Interviewer: The target is the PLAT domain of putative lipoxygenase 5 from Oryza sativa subsp. japonica.

Target sequence: ARAVVTVRRRRKEDAKDRFAEQLDALADRVGRSVLLELVSTETDPRKGTPKKSKPSALVGWFDKKDVKAERVVYTAEFAVDAGFGEPGAVTVLNRHQREFYIESIVVEGFPTGPAHFTCNSWVQPTRVSRDRRVFFS

Starting binder: SRRRLARELAREVERILDRLRSDSPEERRRARKAFKKFLKRYERTFPAVKQARGYLNLAGMTDQDDLMQLARFVLRKLRRQ

Predicted structure:
């Protein structure tokens, strides 16, 4: 399964932004990046809580991009077992130094087809807010 | 009827959403409490409400924006009953 994340391109940069990018690039090398979890629509009847996937990191965050594009697309791959069910929510944890704006998330690779999550939200870094952002289908 | 109940509950969720958008921190806090009570009260009546109740503790659902998105999810599902 795969999450396709559309992020609004940032337009302004300053010295603080460049430093933050260097720290974030280092964090990505050690797996401290933007992490997603898929959350099932199905509840474990014994526990009463929904199943969650293992966290997966967005890839391509620092790859070369079209400098004129207003949107940038990133992906995360998930290995979920047959008993997971269908994705009903997606969590996002921003371990980078800077906030970013998510427009949408589309989760592909489930039998029922793509699941769409409208986000249109800023995602704060964990140093600012330790709570994950949660988006629903 | 079940469809009439869904419409009545959707209006209740709409009112909760309005209160969640209040400029008053105290009103927002009361609205969050009302929404959680709503979910508990009606979770056995509609599958979508039970689903929302299960999501309530995800990622420490204390973020105002996340709770509003959950309320919009519930509203959307109730309107489609």
């Amino acid at each position: 399964a795969r999450a396709v994340v559309t992020v609004r391109r940032r337009r302004k940069e300053d010295a603080k932004d460049r430093f933050a990018e260097q720290l974030d690039a280092l964090a990505d090398r050690v797996g401290r990046s933007v992490l997603l979890e898929l959350v099932s629509t199905e509840t474990d009847p014994r526990k009463g809580t929904p199943k969650k996937s293992k966290p997966s990191a967005l890839v391509g965050w620092f790859d070369k991009k079209d400098v004129k594009a207003e949107r940038v697309v990133y992906t995360a791959e998930f290995a979920v077992d047959a008993g997971f069910g269908e994705p009903g929510a997606v969590t996002v944890l921003n371990r980078h130094q800077r906030e970013f704006y998510i427009e949408s998330i589309v989760v592909e690779g489930f039998p029922t087809g793509p699941a769409h999550f409208t986000c249109n939200s800023w995602v704060q870094p964990t140093r600012v807010s330790r709570d994950r952002r949660v988006f629903f289908s | 009827s079940r469809r009439r109940l869904a419409r009545e509950l959707a209006r209740e969720v709409e009112r909760i959403l309005d209160r969640l958008r209040s400029d008053s921190p105290e009103e927002r806090r009361r609205a969050r409490k009302a929404f959680k009570k709503f979910l508990k009260r009606y979770e056995r009546t509609f599958p979508a409400v039970k689903q929302a109740r299960g999501y309530l503790n995800l990622a420490g659902m204390t973020d105002q924006d996340d709770l509003m998105q959950l309320a919009r999810f519930v509203l959307r599902k109730l309107r489609r009953q």

Designer: All structures and outcomes here are computed predictions, untested by experiment.

Interviewer: The starting binder is our template. What does its first replacement, Gln51Arg, do?

Designer: Gln51, in helix 3, grazes the target's Thr41 and Gly88. The modelled interaction stays about level, so the template is unchanged. The arginine variant cannot be placed reliably, leaving its contacts unknown.

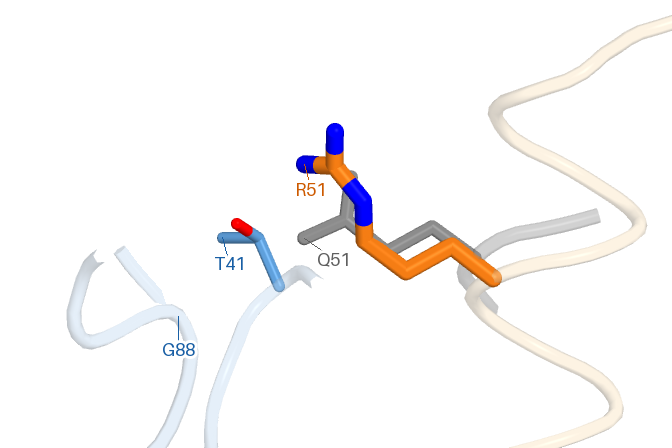
Gln51Arg, with the old side chain gray, the new one orange, and target residues Thr41 and Gly88 blue. In every panel, a dashed line is a polar contact in that particular model; only those that persist from model to model count as bonds in the text.

Interviewer: What about Ala59Gln, in the binder's loop?

Designer: Ala59 lightly brushes the target's Val134. Glutamine is predicted to be tolerated, without benefit, and is not kept. It finds no consistent partner, which may explain why the added length achieves little.

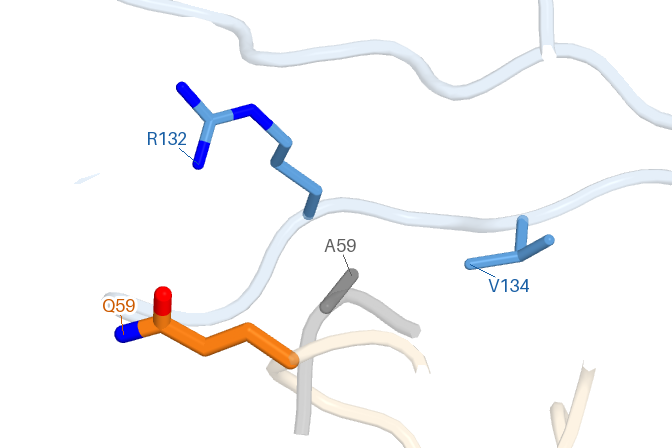
Ala59Gln beside target residues Arg132 and Val134.

Interviewer: And Asp65Glu, in helix 4?

Designer: Asp65 only just reaches the target's Arg133. The modelled interface improves slightly, and Glu65 enters the template. It rests against that arginine, probably because an extra methylene extends its reach while preserving the complementary charge.

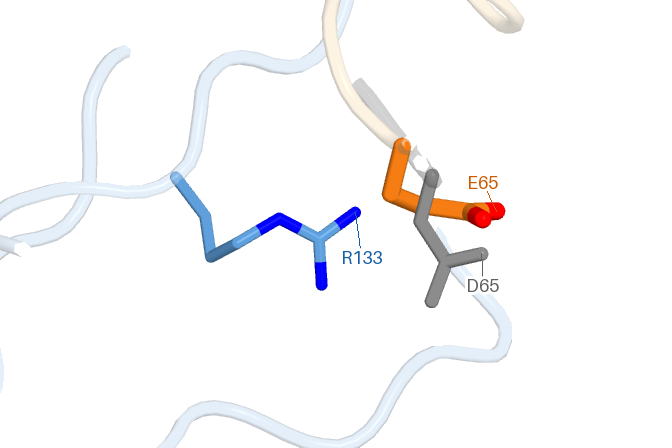
Asp65Glu beside target residue Arg133.

Interviewer: How does Leu58Phe fare?

Designer: Leu58, in the loop, lies against the target's Val39, Pro50 and Lys52. The modelled interaction gets weaker, so leucine stays. No dependable arrangement emerges for the variant, so crowding by the ring is only a guess.

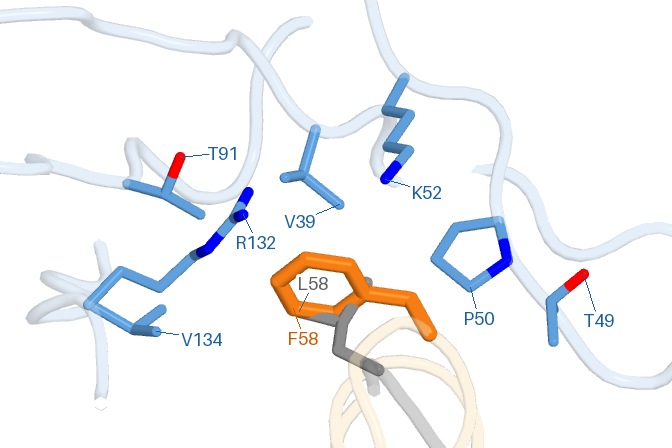
Leu58Phe among target residues including Val39, Pro50 and Lys52.

Interviewer: What happens with Tyr55Trp, in helix 3?

Designer: Tyr55 touches the target's Val39, Pro50, Gly88, Ala89 and Phe136, and hydrogen-bonds to the Gly88 backbone. The replacement is predicted to be severely damaging and is dropped. Tryptophan's placement is uncertain, but it is bulkier and lacks the hydroxyl, so it may suit neither the shape nor the hydrogen bonding here.

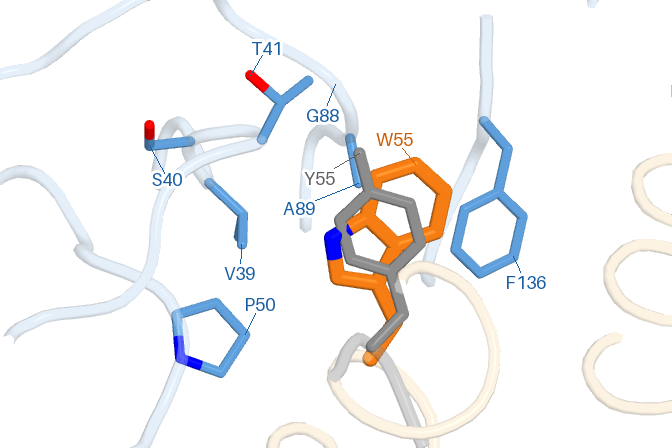
Tyr55Trp with target residues including Val39, Pro50, Gly88 and Phe136.

Interviewer: What about Asp66Asn, in helix 4?

Designer: Asp66 sits against the target's Arg133 and Val134, forming a salt bridge with the former and a hydrogen bond to the latter's backbone. The modelled interaction gets much stronger, and Asn66 joins the template. It gives up the salt bridge, retains the other contacts and adds a hydrogen bond to the target's Arg132 backbone. The likely reason is that an amide can donate to a backbone carbonyl, which a carboxylate cannot. Elsewhere, binder Asn57 meets target Thr49, and binder Arg76 bonds to the target's Phe136 backbone.

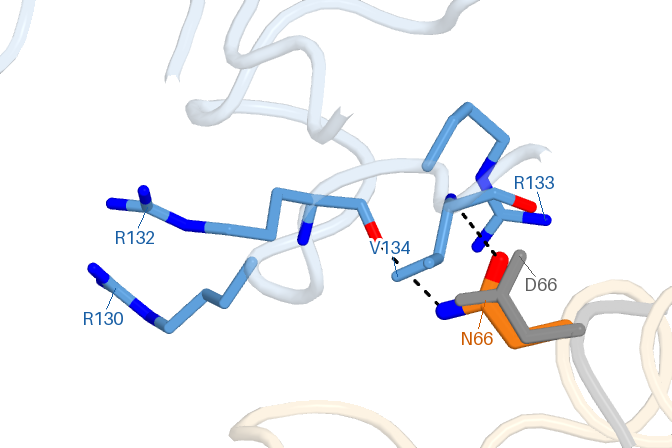
Asp66Asn with target residues Arg130, Arg132, Arg133 and Val134.

Interviewer: What does Asn57Gln do?

Designer: Asn57, in helix 3, leans on the target's Thr49. The modelled interface is about as good as before, so asparagine remains. Glutamine makes the same contact, suggesting that either length serves.

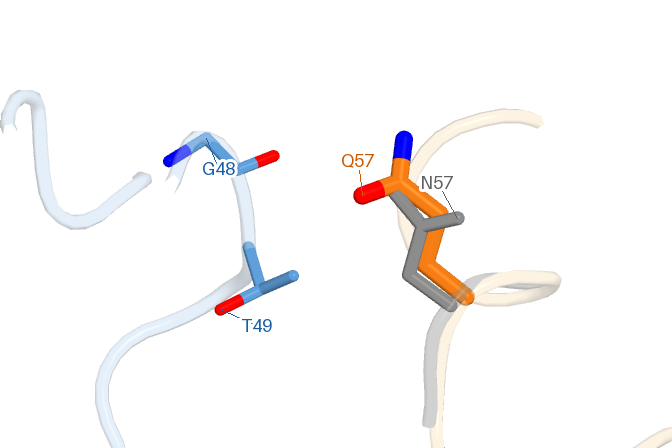
Asn57Gln beside target residues Gly48 and Thr49.

Interviewer: And the trial of Leu70Ile?

Designer: Leu70, in helix 4, presses on the target's Phe136. The modelled interface deteriorates sharply, and leucine is retained. There is no reliable structure to explain this, though isoleucine branches nearer the backbone and may fit the helix or the target's ring less well.

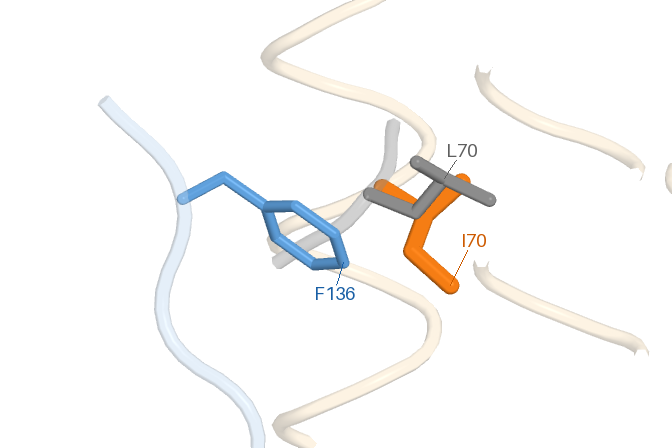
Leu70Ile beside target residue Phe136.

Interviewer: How does Asn66Glu turn out?

Designer: Asn66 hydrogen-bonds to the target backbone at Arg132 and Val134 and contacts Arg133 and Val134. With glutamate, the modelled interaction gets far weaker, so Asn66 stays. Only the Val134 contacts survive at this position. Both acids trail asparagine, supporting the inference that this site prefers a neutral hydrogen-bond donor.

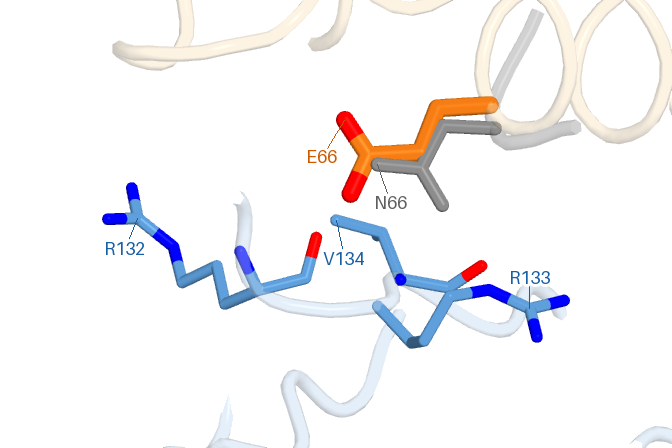
Asn66Glu with target residues Arg132, Arg133 and Val134.

Interviewer: What about Gln69Val, further along helix 4?

Designer: Gln69 lies against the target's Phe135 and Phe136. Valine is predicted to be damaging and is not adopted. It touches the same residues, so its own contacts don't explain the result. Its poorer helix propensity may matter, as may losses elsewhere, including binder Asp63's salt bridge to target Arg133.

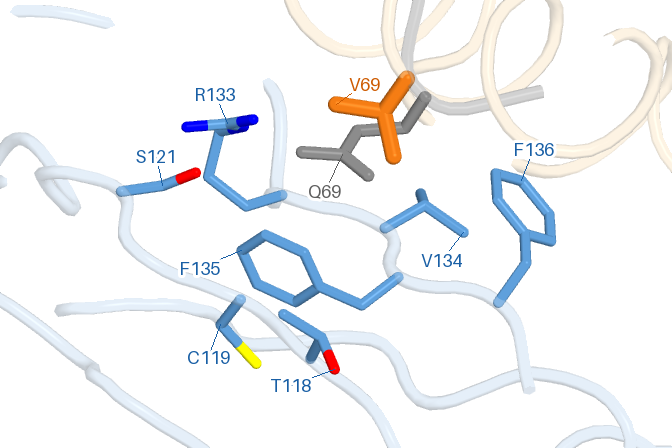
Gln69Val near target residues including Phe135 and Phe136.

Interviewer: What comes of Leu58Lys?

Designer: In this template, Leu58 contacts the target's Val39 and Pro50. The modelled interface deteriorates greatly, so leucine holds its place. Lysine reaches the target's Thr49, Pro50 and Lys52 and bonds to the Pro50 backbone, but leaves Val39. Losing that hydrophobic contact and bringing positive charge near Lys52 probably outweigh the additions.

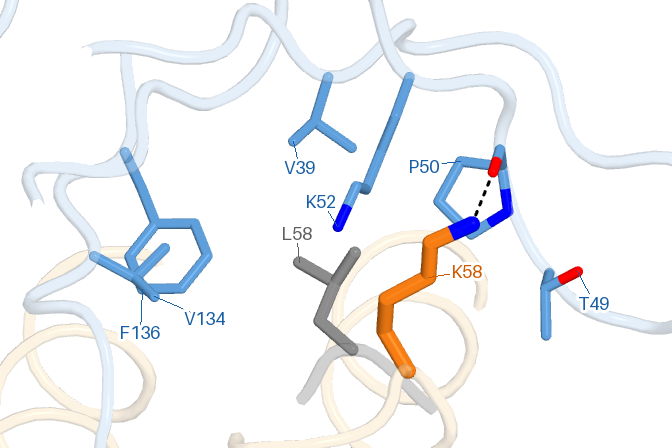
Leu58Lys with target residues including Val39, Thr49, Pro50 and Lys52.

Interviewer: And Gln69Asn?

Designer: Gln69 still rests on the target's Phe135 and Phe136. This replacement is predicted to be slightly advantageous and is carried forward. Asn69 keeps the Phe136 contact and trades Phe135 for a hydrogen bond to the target's Val134 backbone. The shorter amide seems better placed for that bond than glutamine, and valine's side chain cannot form it.

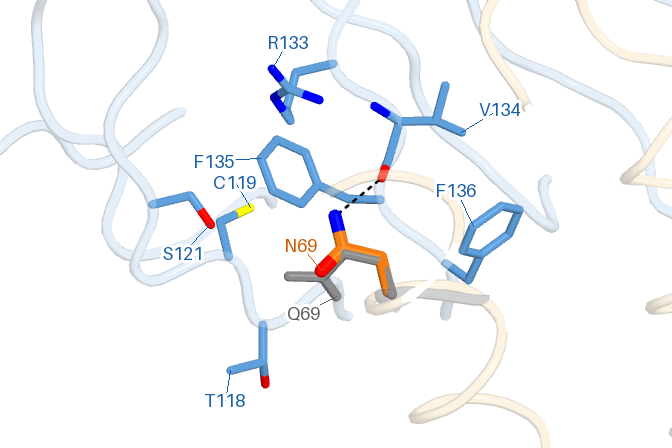
Gln69Asn near target residues including Val134, Phe135 and Phe136.

Interviewer: What does Leu58Phe do on this template?

Designer: Leu58 starts against the target's Val39 and Pro50. Here phenylalanine is predicted to be tolerated, though without a gain, and is not kept. It contacts the target's Val39, Lys52, Thr91 and Val134. The binder has acquired Asn66 and Asn69 since the earlier trial, and together they may anchor it well enough to accommodate the ring.

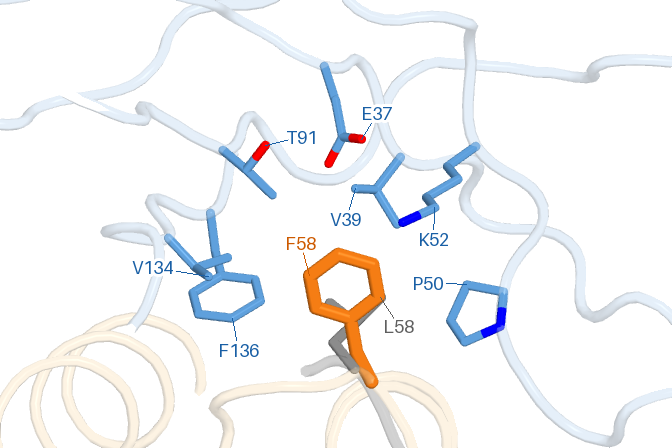
Leu58Phe among target residues including Val39, Lys52, Thr91 and Val134.

Interviewer: How about Gln51Leu?

Designer: Gln51 makes only glancing contact with the target's Thr41. The modelled interaction is essentially unchanged, and the template stands. Leucine settles against Thr41, but as arginine also makes little difference, this position seems peripheral.

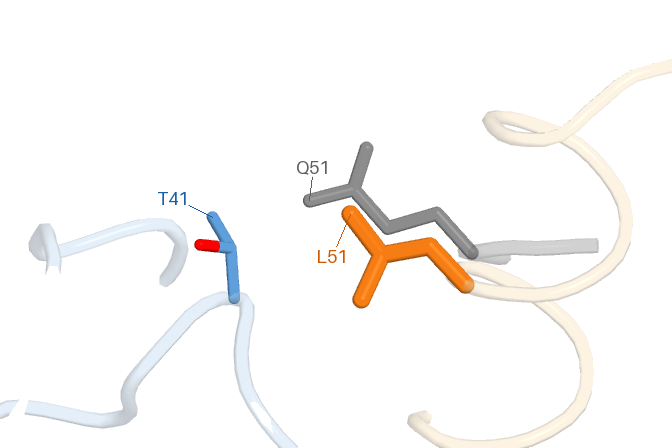
Gln51Leu beside target residue Thr41.

Interviewer: What happens with Glu65Asp?

Designer: Glu65 lies along the target's Arg133 and forms a salt bridge with it. The modelled interface holds roughly steady, and Glu65 remains. Aspartate scarcely reaches the arginine, which suggests that this contact matters little in the present template.

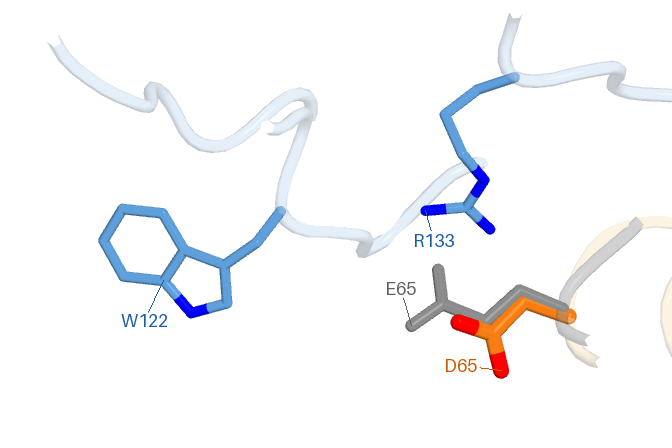
Glu65Asp with target residues Trp122 and Arg133.

Interviewer: Which design is best overall?

Designer: The one carrying Asp65Glu, Asp66Asn and Gln69Asn. Its modelled interaction is much stronger than the starting binder's, and its interface is predicted with confidence.

Final binder: SRRRLARELAREVERILDRLRSDSPEERRRARKAFKKFLKRYERTFPAVKQARGYLNLAGMTDQENLMNLARFVLRKLRRQ

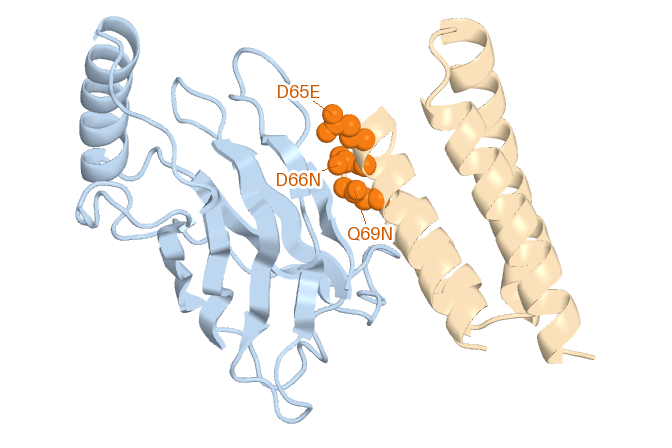
The final complex, with the target pale blue, the binder pale orange and side chains that differ from the start as orange spheres.

Interviewer: What does this target want from a binder?

Designer: The predictions favor short, neutral amides that hydrogen-bond to the target backbone around Arg132 and Val134: asparagine at binder position 66 above all, and more modestly at 69. They also favor binder Tyr55 and Leu70 against target Phe136, which binder Phe73 also touches, and a hydrophobic residue at 58 against target Val39. Leucine is the safer choice there, since phenylalanine depends on context.

Binder position 65 accepts either acid, with at most a slight edge for glutamate, while 51, 57 and 59 appear indifferent to the replacements tried. The predictions disfavor an acid at 66, lysine at 58, tryptophan at 55, valine at 69 and isoleucine at 70.